Fitting a nanobody to a clostridial ribose 5-phosphate isomerase

The surface this nanobody covers is built from helices, and it mixes aromatic rings with lysines, aspartates and glutamates. It belongs to ribose 5-phosphate isomerase from Clostridium, and the sequence used here may be just one domain of that protein. All the structures and binding effects that follow are computed, not measured.

Target sequence: MEINSKYEKIIEFVCKYKNISQDELLKILKDRNCKYIFLLLLKKYKCVDLDVINSYFPDYSKKSLNYSLKKAKEKFFINKEFRDEYFEIEDDIKKSL

Starting nanobody: QVQLQESGGGLVQPGGSLRLSCAASGRTDSTRYGSWFRQAPGKEREFVAVARRGTGSTFYADSVQGRFTVSRDDAKNTVYLQMNSLKPEDTAVYYCAIVVLLPTGRTPEYWGQGTQVTVSA

The two are predicted to dock like this:
Amino acid sequence: MEINSKYEKIIEFVCKYKNISQDELLKILKDRNCKYIFLLLLKKYKCVDLDVINSYFPDYSKKSLNYSLKKAKEKFFINKEFRDEYFEIEDDIKKSL
Amino acid sequence: QVQLQESGGGLVQPGGSLRLSCAASGRTDSTRYGSWFRQAPGKEREFVAVARRGTGSTFYADSVQGRFTVSRDDAKNTVYLQMNSLKPEDTAVYYCAIVVLLPTGRTPEYWGQGTQVTVSA
């Protein structure tokens, strides 16, 4: 329950920031930067759970999740604009939790 | 408009500790986050750690997770890097970088001149 509530908040703010309607939820995974921010936020809030992810996004494997998390961290380490964007979204989420 | 002064580097034995400081002056009320980077001889500069202003969200490179702690003293406009369990591969020039948020929405980044950390037996 608490994990699902955090998922909904993270999805809400990523969608709001990226101008994605929630009926377009799969766009989160299609945009590489959007996907990476989403996954880093899940990790920050200790919400990385394959079963919960699959209830929102079908057919995500553990191998694919781990690879995407690795790539998301690498981008965070080297790309200032990506870090700026991540912190903007995280700041809004933190205020609402 | 932000000036950075790093300090705290030096020579230390493996397993030792150092605390780096990065004092910011100028327009520090718009500071958004502060970061540490490092560059070893002949290598590309790499990210080490970041701390956000205020509520203190932090992020670390995997190579330093659990050994280094980044923190801020917002009253002193200073970012710190506590480095424990130092290894020879931590030898590098350490750079502080500060990102500010301008009223225009731009986020310029300011850099210090660096402080040398040397870990050798």

Residues are numbered sequentially along each chain, not by an antibody scheme. At the start, the nanobody's CDR2 loop lies across target Phe76, Phe77 and Phe87, CDR1 reaches target Asp84 and Glu88, and CDR3 gathers around target Lys80. Every mutation is in the binder, and each design is compared with its parent, the best design so far.

What happens when R52N and F59Y are made together in CDR2? Binder Arg52 rests on target Phe87 and forms a salt bridge with Asp91, while binder Phe59 sits against target Phe76 and Phe77. The predicted effect is large and positive, and this design becomes the parent. Asn52 stays on target Phe87 and hydrogen bonds to Glu90 and Asp91. Tyr59 meets target Phe76, Tyr86 and Phe87, with hydrogen bonds to Tyr86 and Glu90, and binder Thr55 now engages Glu90 and Asp91 too. A short amide and an added hydroxyl seem to suit this acidic patch, though neither mutation can take the credit alone.

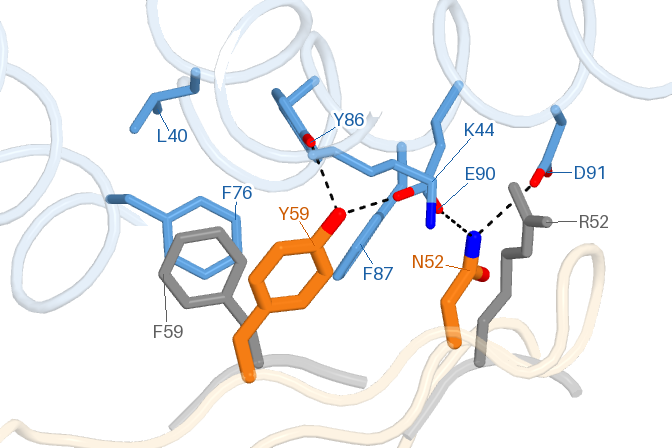
F59Y and R52N near target Phe76, Tyr86, Phe87, Glu90 and Asp91, with old side chains gray, new ones orange and target residues blue. These views use one predicted model apiece and draw its polar contacts as dashes; the description keeps to bonds found in a majority of the models.

What about T55S, P108E and E109Q? In CDR2, Thr55 hydrogen bonds to target Glu90 and also leans on Asp91 and Lys94. In CDR3, Pro108 has no lasting contact and Glu109 lies against target Lys80. The combination is expected to help, and all three mutations carry forward. Ser55 keeps the Glu90 bond and adds backbone hydrogen bonds with Asp91 and Lys94. Glu108 only grazes Lys80 and Gln109 stays against it, while binder Thr107 trades a backbone bond to that lysine for packing against target Asp84. Losing threonine's methyl group may let CDR2 settle closer, but that change is not tested separately.

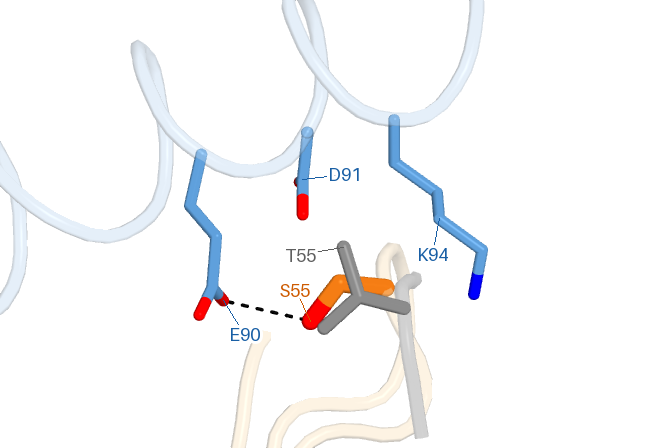
T55S beside target Glu90, Asp91 and Lys94.

How does the design respond to the positive charges of Y33K and N52R? Tyr33, in CDR1, hydrogen bonds to target Asp84 and covers Phe87, while binder Asn52 touches the same ring and bonds to target Glu90 and Asp91. The pair is expected to hurt badly, and the nanobody can no longer be placed reliably on the target. Acidic neighbors may offer these charges too little to repay the lost ring and hydrogen bonds.

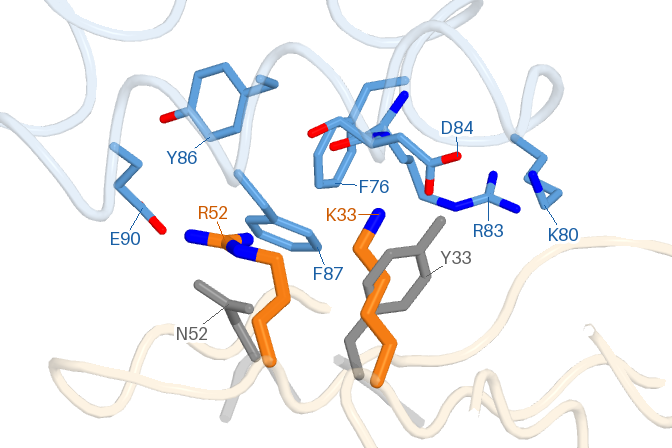
Y33K and N52R laid onto the parent's pose, near target Asp84, Phe87 and Glu90.

What do the larger side chains of V50W and S55Q do? Val50, in CDR2, sits against target Phe76 and Phe87, and binder Ser55 bonds with target Glu90, Asp91 and Lys94. The predicted effect is strongly negative, with no trustworthy pose to inspect. Both original residues are small and already touch the target, so crowding at either site is plausible.

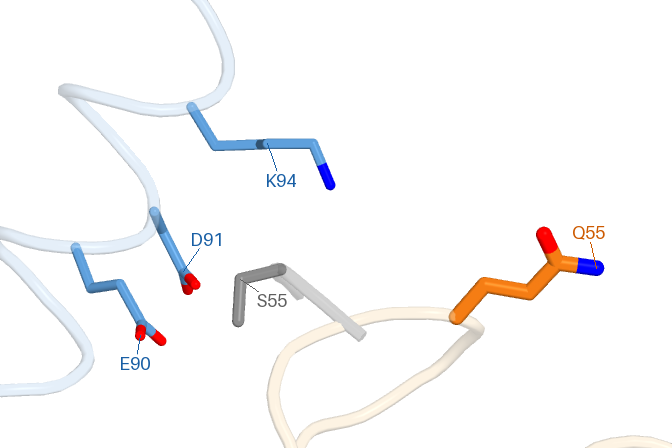
S55Q laid onto the parent's pose, beside target Glu90, Asp91 and Lys94.

And the small polar residues of Y33S and V50T? Binder Tyr33 and Val50 both touch target Phe87, the first also reaching Asp84 and the second Phe76. These mutations are expected to hurt a great deal, and the binding geometry becomes uncertain. Serine removes a ring and threonine swaps a methyl for a hydroxyl, so both probably take nonpolar cover away from the target's aromatics.

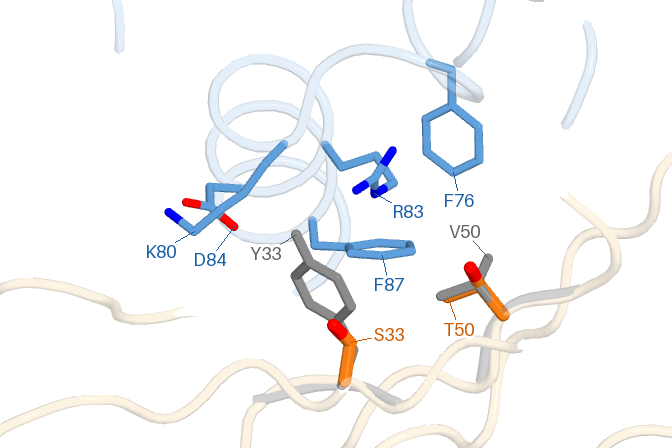
Y33S and V50T laid onto the parent's pose, near target Phe76, Asp84 and Phe87.

What follows from Y59F with E108K? Binder Tyr59 lies among the target's rings and hydrogen bonds to its Tyr86 and Glu90, whereas binder Glu108 just brushes target Lys80. The predicted effect is about neutral, and the parent stays. Phe59 keeps the aromatic contacts and touches target Lys44. The hydroxyl's bonds disappear, as do those from binder Asn52 to target Glu90 and binder Ser57 to target Lys44, and Lys108 remains peripheral. Unless the two mutations offset each other, the ring at 59 seems to matter more than its hydroxyl.

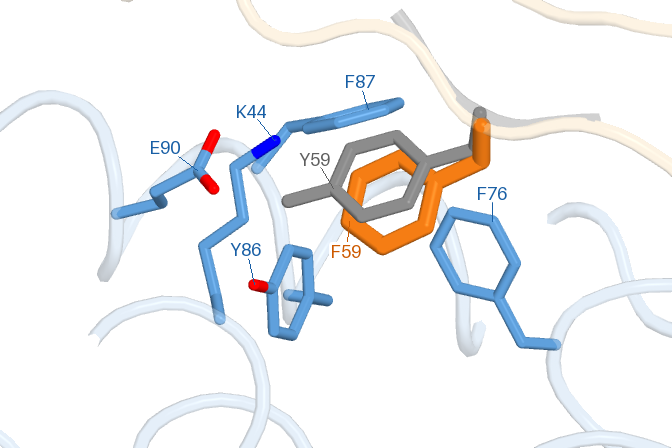
Y59F among target Lys44, Phe76, Tyr86, Phe87 and Glu90.

What does V50Q do by itself? The binder's valine rests on target Phe76 and Phe87. Replacing it is expected to hurt severely, and no dependable pose emerges. This time the result belongs to position 50 alone. Glutamine is longer than valine and carries an amide that needs hydrogen bond partners, which likely makes it a poor match for the phenyl rings.

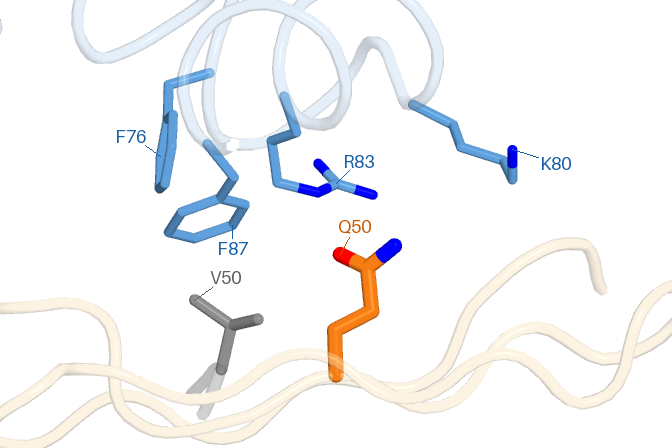
V50Q beside target Phe76, Lys80, Arg83 and Phe87.

How does CDR2 take N52W, S55R and Y59V? Binder Asn52 and Ser55 bond to target Glu90 and Asp91, and binder Tyr59 lies against target Phe76, Tyr86 and Phe87. The predicted effect is large and negative, leaving the complex poorly defined. The design puts bulk where short polar residues sit and shrinks a well-packed ring, and any of those changes could be responsible.

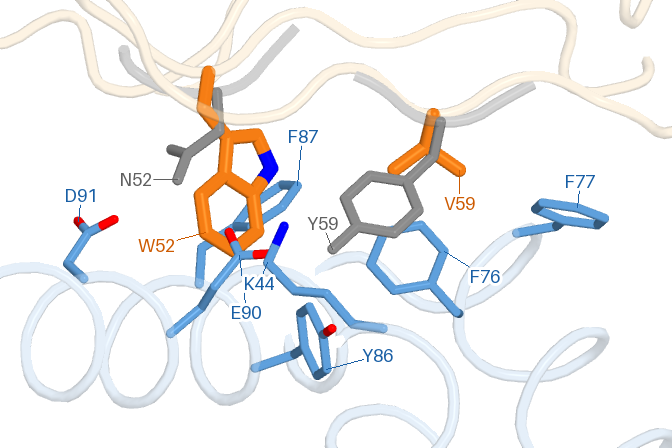
Y59V and N52W laid onto the parent's pose, near target Phe76, Tyr86, Phe87, Glu90 and Asp91.

What about S55D alone? The binder's serine hydrogen bonds to target Glu90 and shares backbone bonds with Asp91 and Lys94. Aspartate is expected to hurt greatly. There is no reliable structure to read, but the likely cause is repulsion from placing a carboxylate beside the target's own acids.

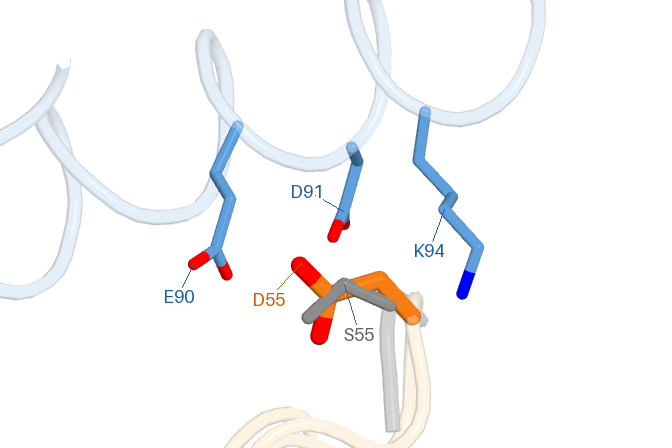
S55D laid onto the parent's pose, beside target Glu90, Asp91 and Lys94.

Where do V50Y and S57N lead? Binder Val50 touches target Phe76 and Phe87, and Ser57, also in CDR2, hydrogen bonds to target Lys44 and Glu90. The predicted effect is sharply negative, and the nanobody finds no convincing position. Tyrosine may simply be too big for the valine's space despite the aromatic neighbors, although asparagine could also disturb the serine's bonds.

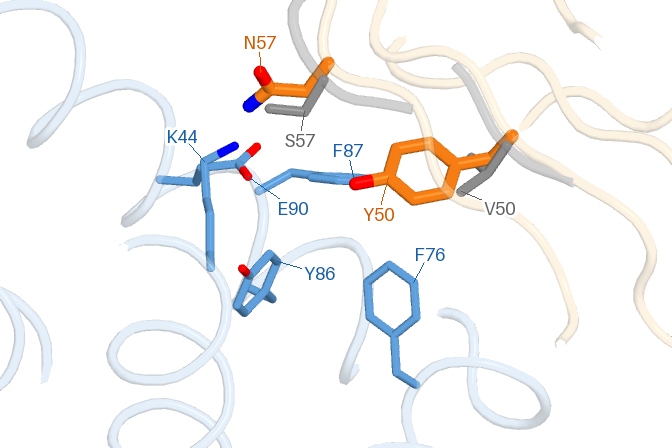
V50Y and S57N laid onto the parent's pose, near target Lys44, Phe76, Phe87 and Glu90.

What comes of combining G54K, Y59I and V99E? Binder Gly54 skims target Asp91, binder Tyr59 sits in the aromatic cluster, and Val99 in CDR3 leans on target Lys80. Together the mutations are expected to hurt a lot. Glu99 gains a salt bridge with target Lys80 but lands near Asp84, and Lys54 meets target Asp91 but approaches Lys95. Ile59 keeps only target Phe76, and binder Ser55 loses its backbone bonds. Each new charge thus finds a like charge beside its partner, which may add to the cost of the lost packing.

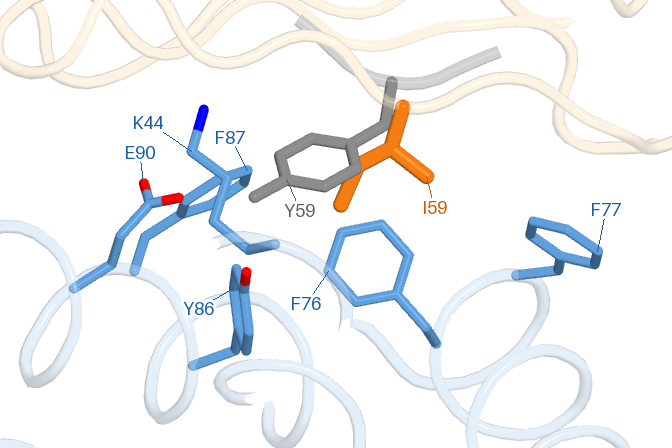
Y59I among target Phe76, Phe77, Tyr86 and Phe87.

How does CDR1 respond to Y33P? Binder Tyr33 lies over target Asp84 and Phe87 and hydrogen bonds to the aspartate. The predicted effect is heavily negative, with no clear binding arrangement. Proline removes both the aromatic ring and the hydroxyl, but it also restricts the backbone, so a distorted loop could matter as much as the missing contacts.

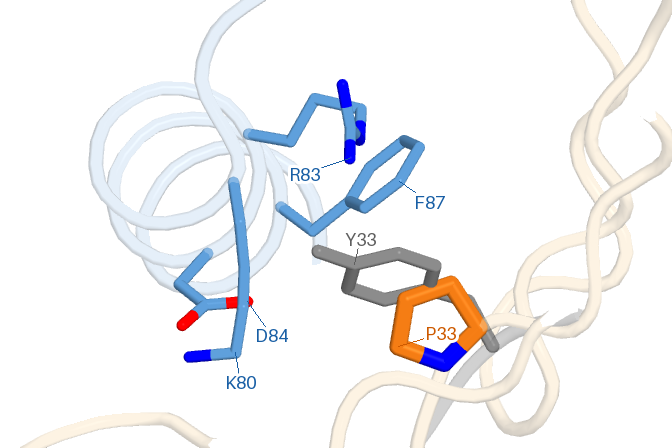
Y33P laid onto the parent's pose, near target Lys80, Arg83, Asp84 and Phe87.

What does Y59W change? Binder Tyr59 touches target Phe76, Tyr86 and Phe87, with hydrogen bonds to Tyr86 and Glu90. Tryptophan is expected to help, and this design becomes the parent. Trp59 holds the same aromatic contacts and extends to target Leu40 and Lys44, while binder Thr58 gains a backbone hydrogen bond to that lysine. The tyrosine's bonds are lost, along with those from binder Asn52 to target Glu90 and binder Ser57 to target Lys44. The broader packing of the indole ring appears to outweigh them.

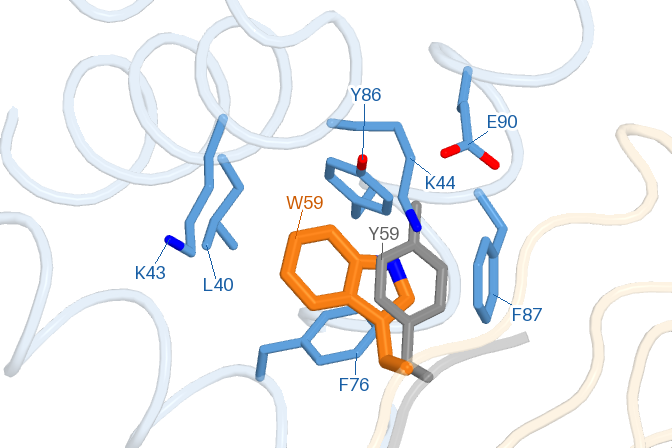
Y59W among target Leu40, Lys44, Phe76, Tyr86 and Phe87.

What happens with R32Y and W59F? Arg32, in CDR1, makes only glancing contact with target Asp84, Phe87, Glu88 and Asp91, while binder Trp59 spans the target's rings, Leu40 and Lys44. The predicted effect is negative. Tyr32 settles against target Asp84 and Phe87 and bonds to the backbone of Asp84 and Glu88, but Phe59 reaches neither Leu40 nor Lys44. Whatever the new CDR1 contacts offer, they do not seem to make up for the smaller ring.

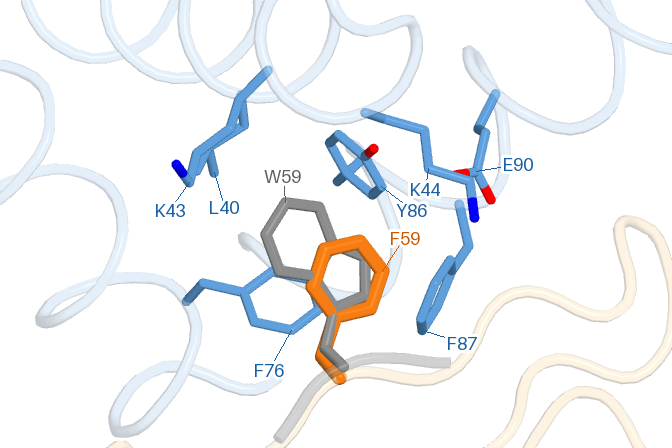
W59F near target Leu40, Lys44, Phe76, Tyr86 and Phe87.

How do N52Y and T107D fare together? Binder Asn52 rests on target Phe87 and hydrogen bonds to Asp91, and Thr107 in CDR3 bonds to target Lys80 and Asp84. The pair is expected to hurt badly, and the nanobody's placement becomes unreliable. Tyrosine may be too bulky for position 52, and an aspartate at 107 could be repelled by target Asp84 even with Lys80 nearby. This design cannot tell the two apart.

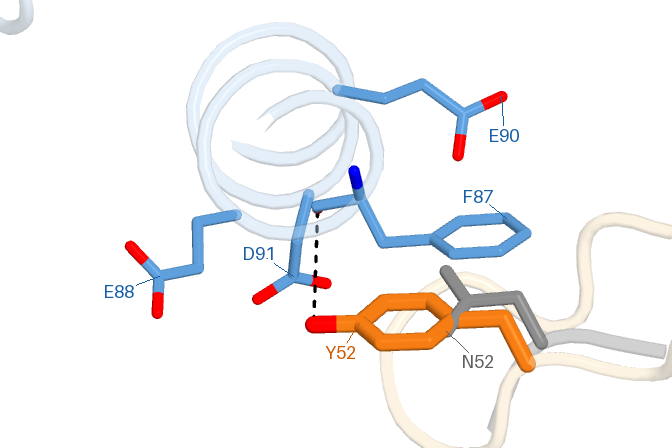
N52Y beside target Phe87, Glu88, Glu90 and Asp91.

And W59F on its own? The parent's tryptophan touches target Leu40, Lys44, Phe76, Tyr86 and Phe87. This single mutation is expected to hurt. Phenylalanine retains the aromatic partners and gives up Leu40 and Lys44, which supports the idea that tryptophan's advantage lies in its reach.

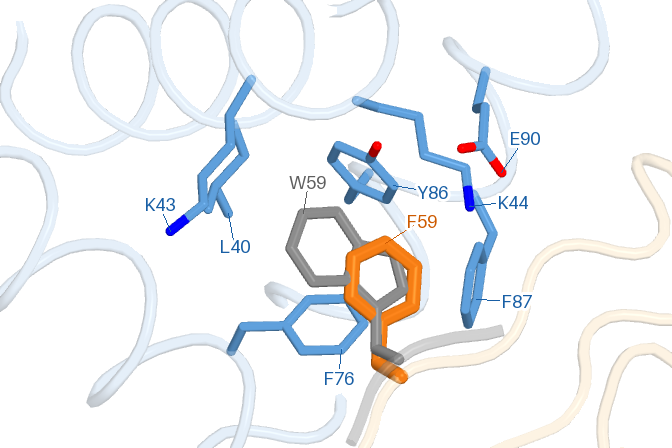
W59F alone, among target Leu40, Lys44, Phe76, Tyr86 and Phe87.

What if the tryptophan changes places, through V50W and W59I? Binder Val50 and Trp59 both contact target Phe76 and Phe87, with Trp59 also covering Leu40, Lys44 and Tyr86. The predicted effect is strongly negative, and no credible pose results. The indole probably crowds position 50, while isoleucine likely leaves much of the surface at 59 uncovered.

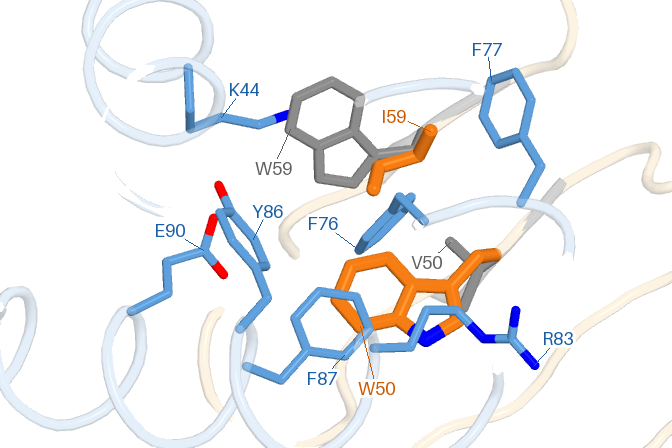
W59I and V50W laid onto the parent's pose, near target Lys44, Phe76, Tyr86 and Phe87.

What do R32K, G54S and W59F do in combination? Binder Arg32 lightly touches target Asp84, Phe87, Glu88 and Asp91, binder Gly54 grazes Asp91, and binder Trp59 stretches from the target's rings to Leu40 and Lys44. The mutations are expected to hurt. Lys32 and Ser54 stay at the fringe, and Phe59 again meets only the rings. Binder Asn52 and Ser57 regain their bonds to target Glu90 and Lys44, respectively, but the backbone bonds from binder Ser55 to target Asp91 and binder Thr58 to target Lys44 are lost. The outcome resembles W59F alone, so the smaller ring is the likeliest cause.

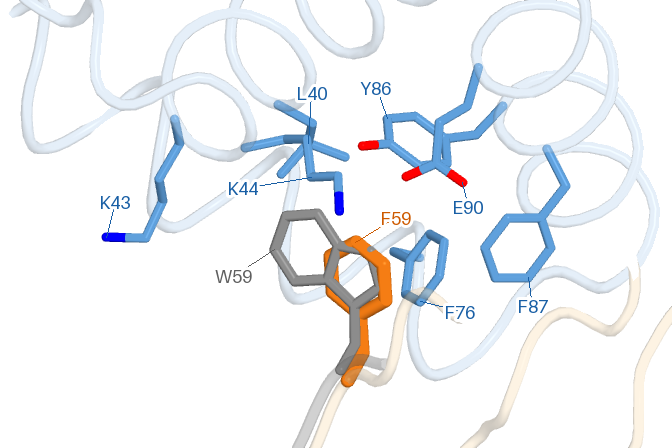
W59F beside target Leu40, Lys44, Phe76, Tyr86, Phe87 and Glu90.

The best design overall is the one that introduces Trp59. It differs from the start by R52N, T55S, F59W, P108E and E109Q. Their combined predicted effect is large and positive, and the interface is modelled with confidence.

Final nanobody: QVQLQESGGGLVQPGGSLRLSCAASGRTDSTRYGSWFRQAPGKEREFVAVANRGSGSTWYADSVQGRFTVSRDDAKNTVYLQMNSLKPEDTAVYYCAIVVLLPTGRTEQYWGQGTQVTVSA

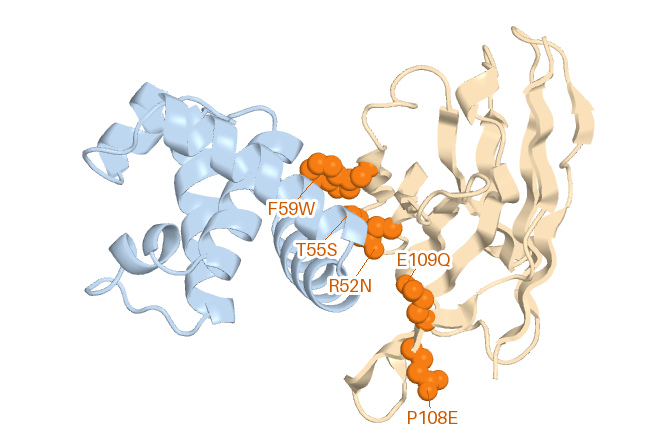
The whole final complex, with the target pale blue, the binder pale orange and the side chains that differ from the start as orange spheres.

The predictions favor a binder that covers the target's aromatic cluster of Phe76, Tyr86 and Phe87 with side chains of matching size. Binder position 59 wants a large ring, preferably tryptophan, which also reaches target Leu40 and Lys44. Position 50 wants compact, nonpolar valine, and position 33 a tyrosine that lies on target Phe87 while bonding to Asp84. Facing target Glu90 and Asp91, short, neutral hydrogen bond donors are favored: binder Asn52, Ser55 and Ser57.

Around that core, binder Val99, Thr107 and Gln109 meet target Lys80, with Thr107 also bonding to Asp84. In the nanobody's framework, Phe47 rests on target Phe77 and Asp62 pairs with target Lys73, though no design tests either. The predictions argue against bulky or polar residues at 50, small aliphatic ones at 59, losing the tyrosine at 33, and an acid at 55. With less certainty, because the mutations come in combinations, they also argue against large side chains at 52 and 55, and against new charges that would sit next to a like charge on the target.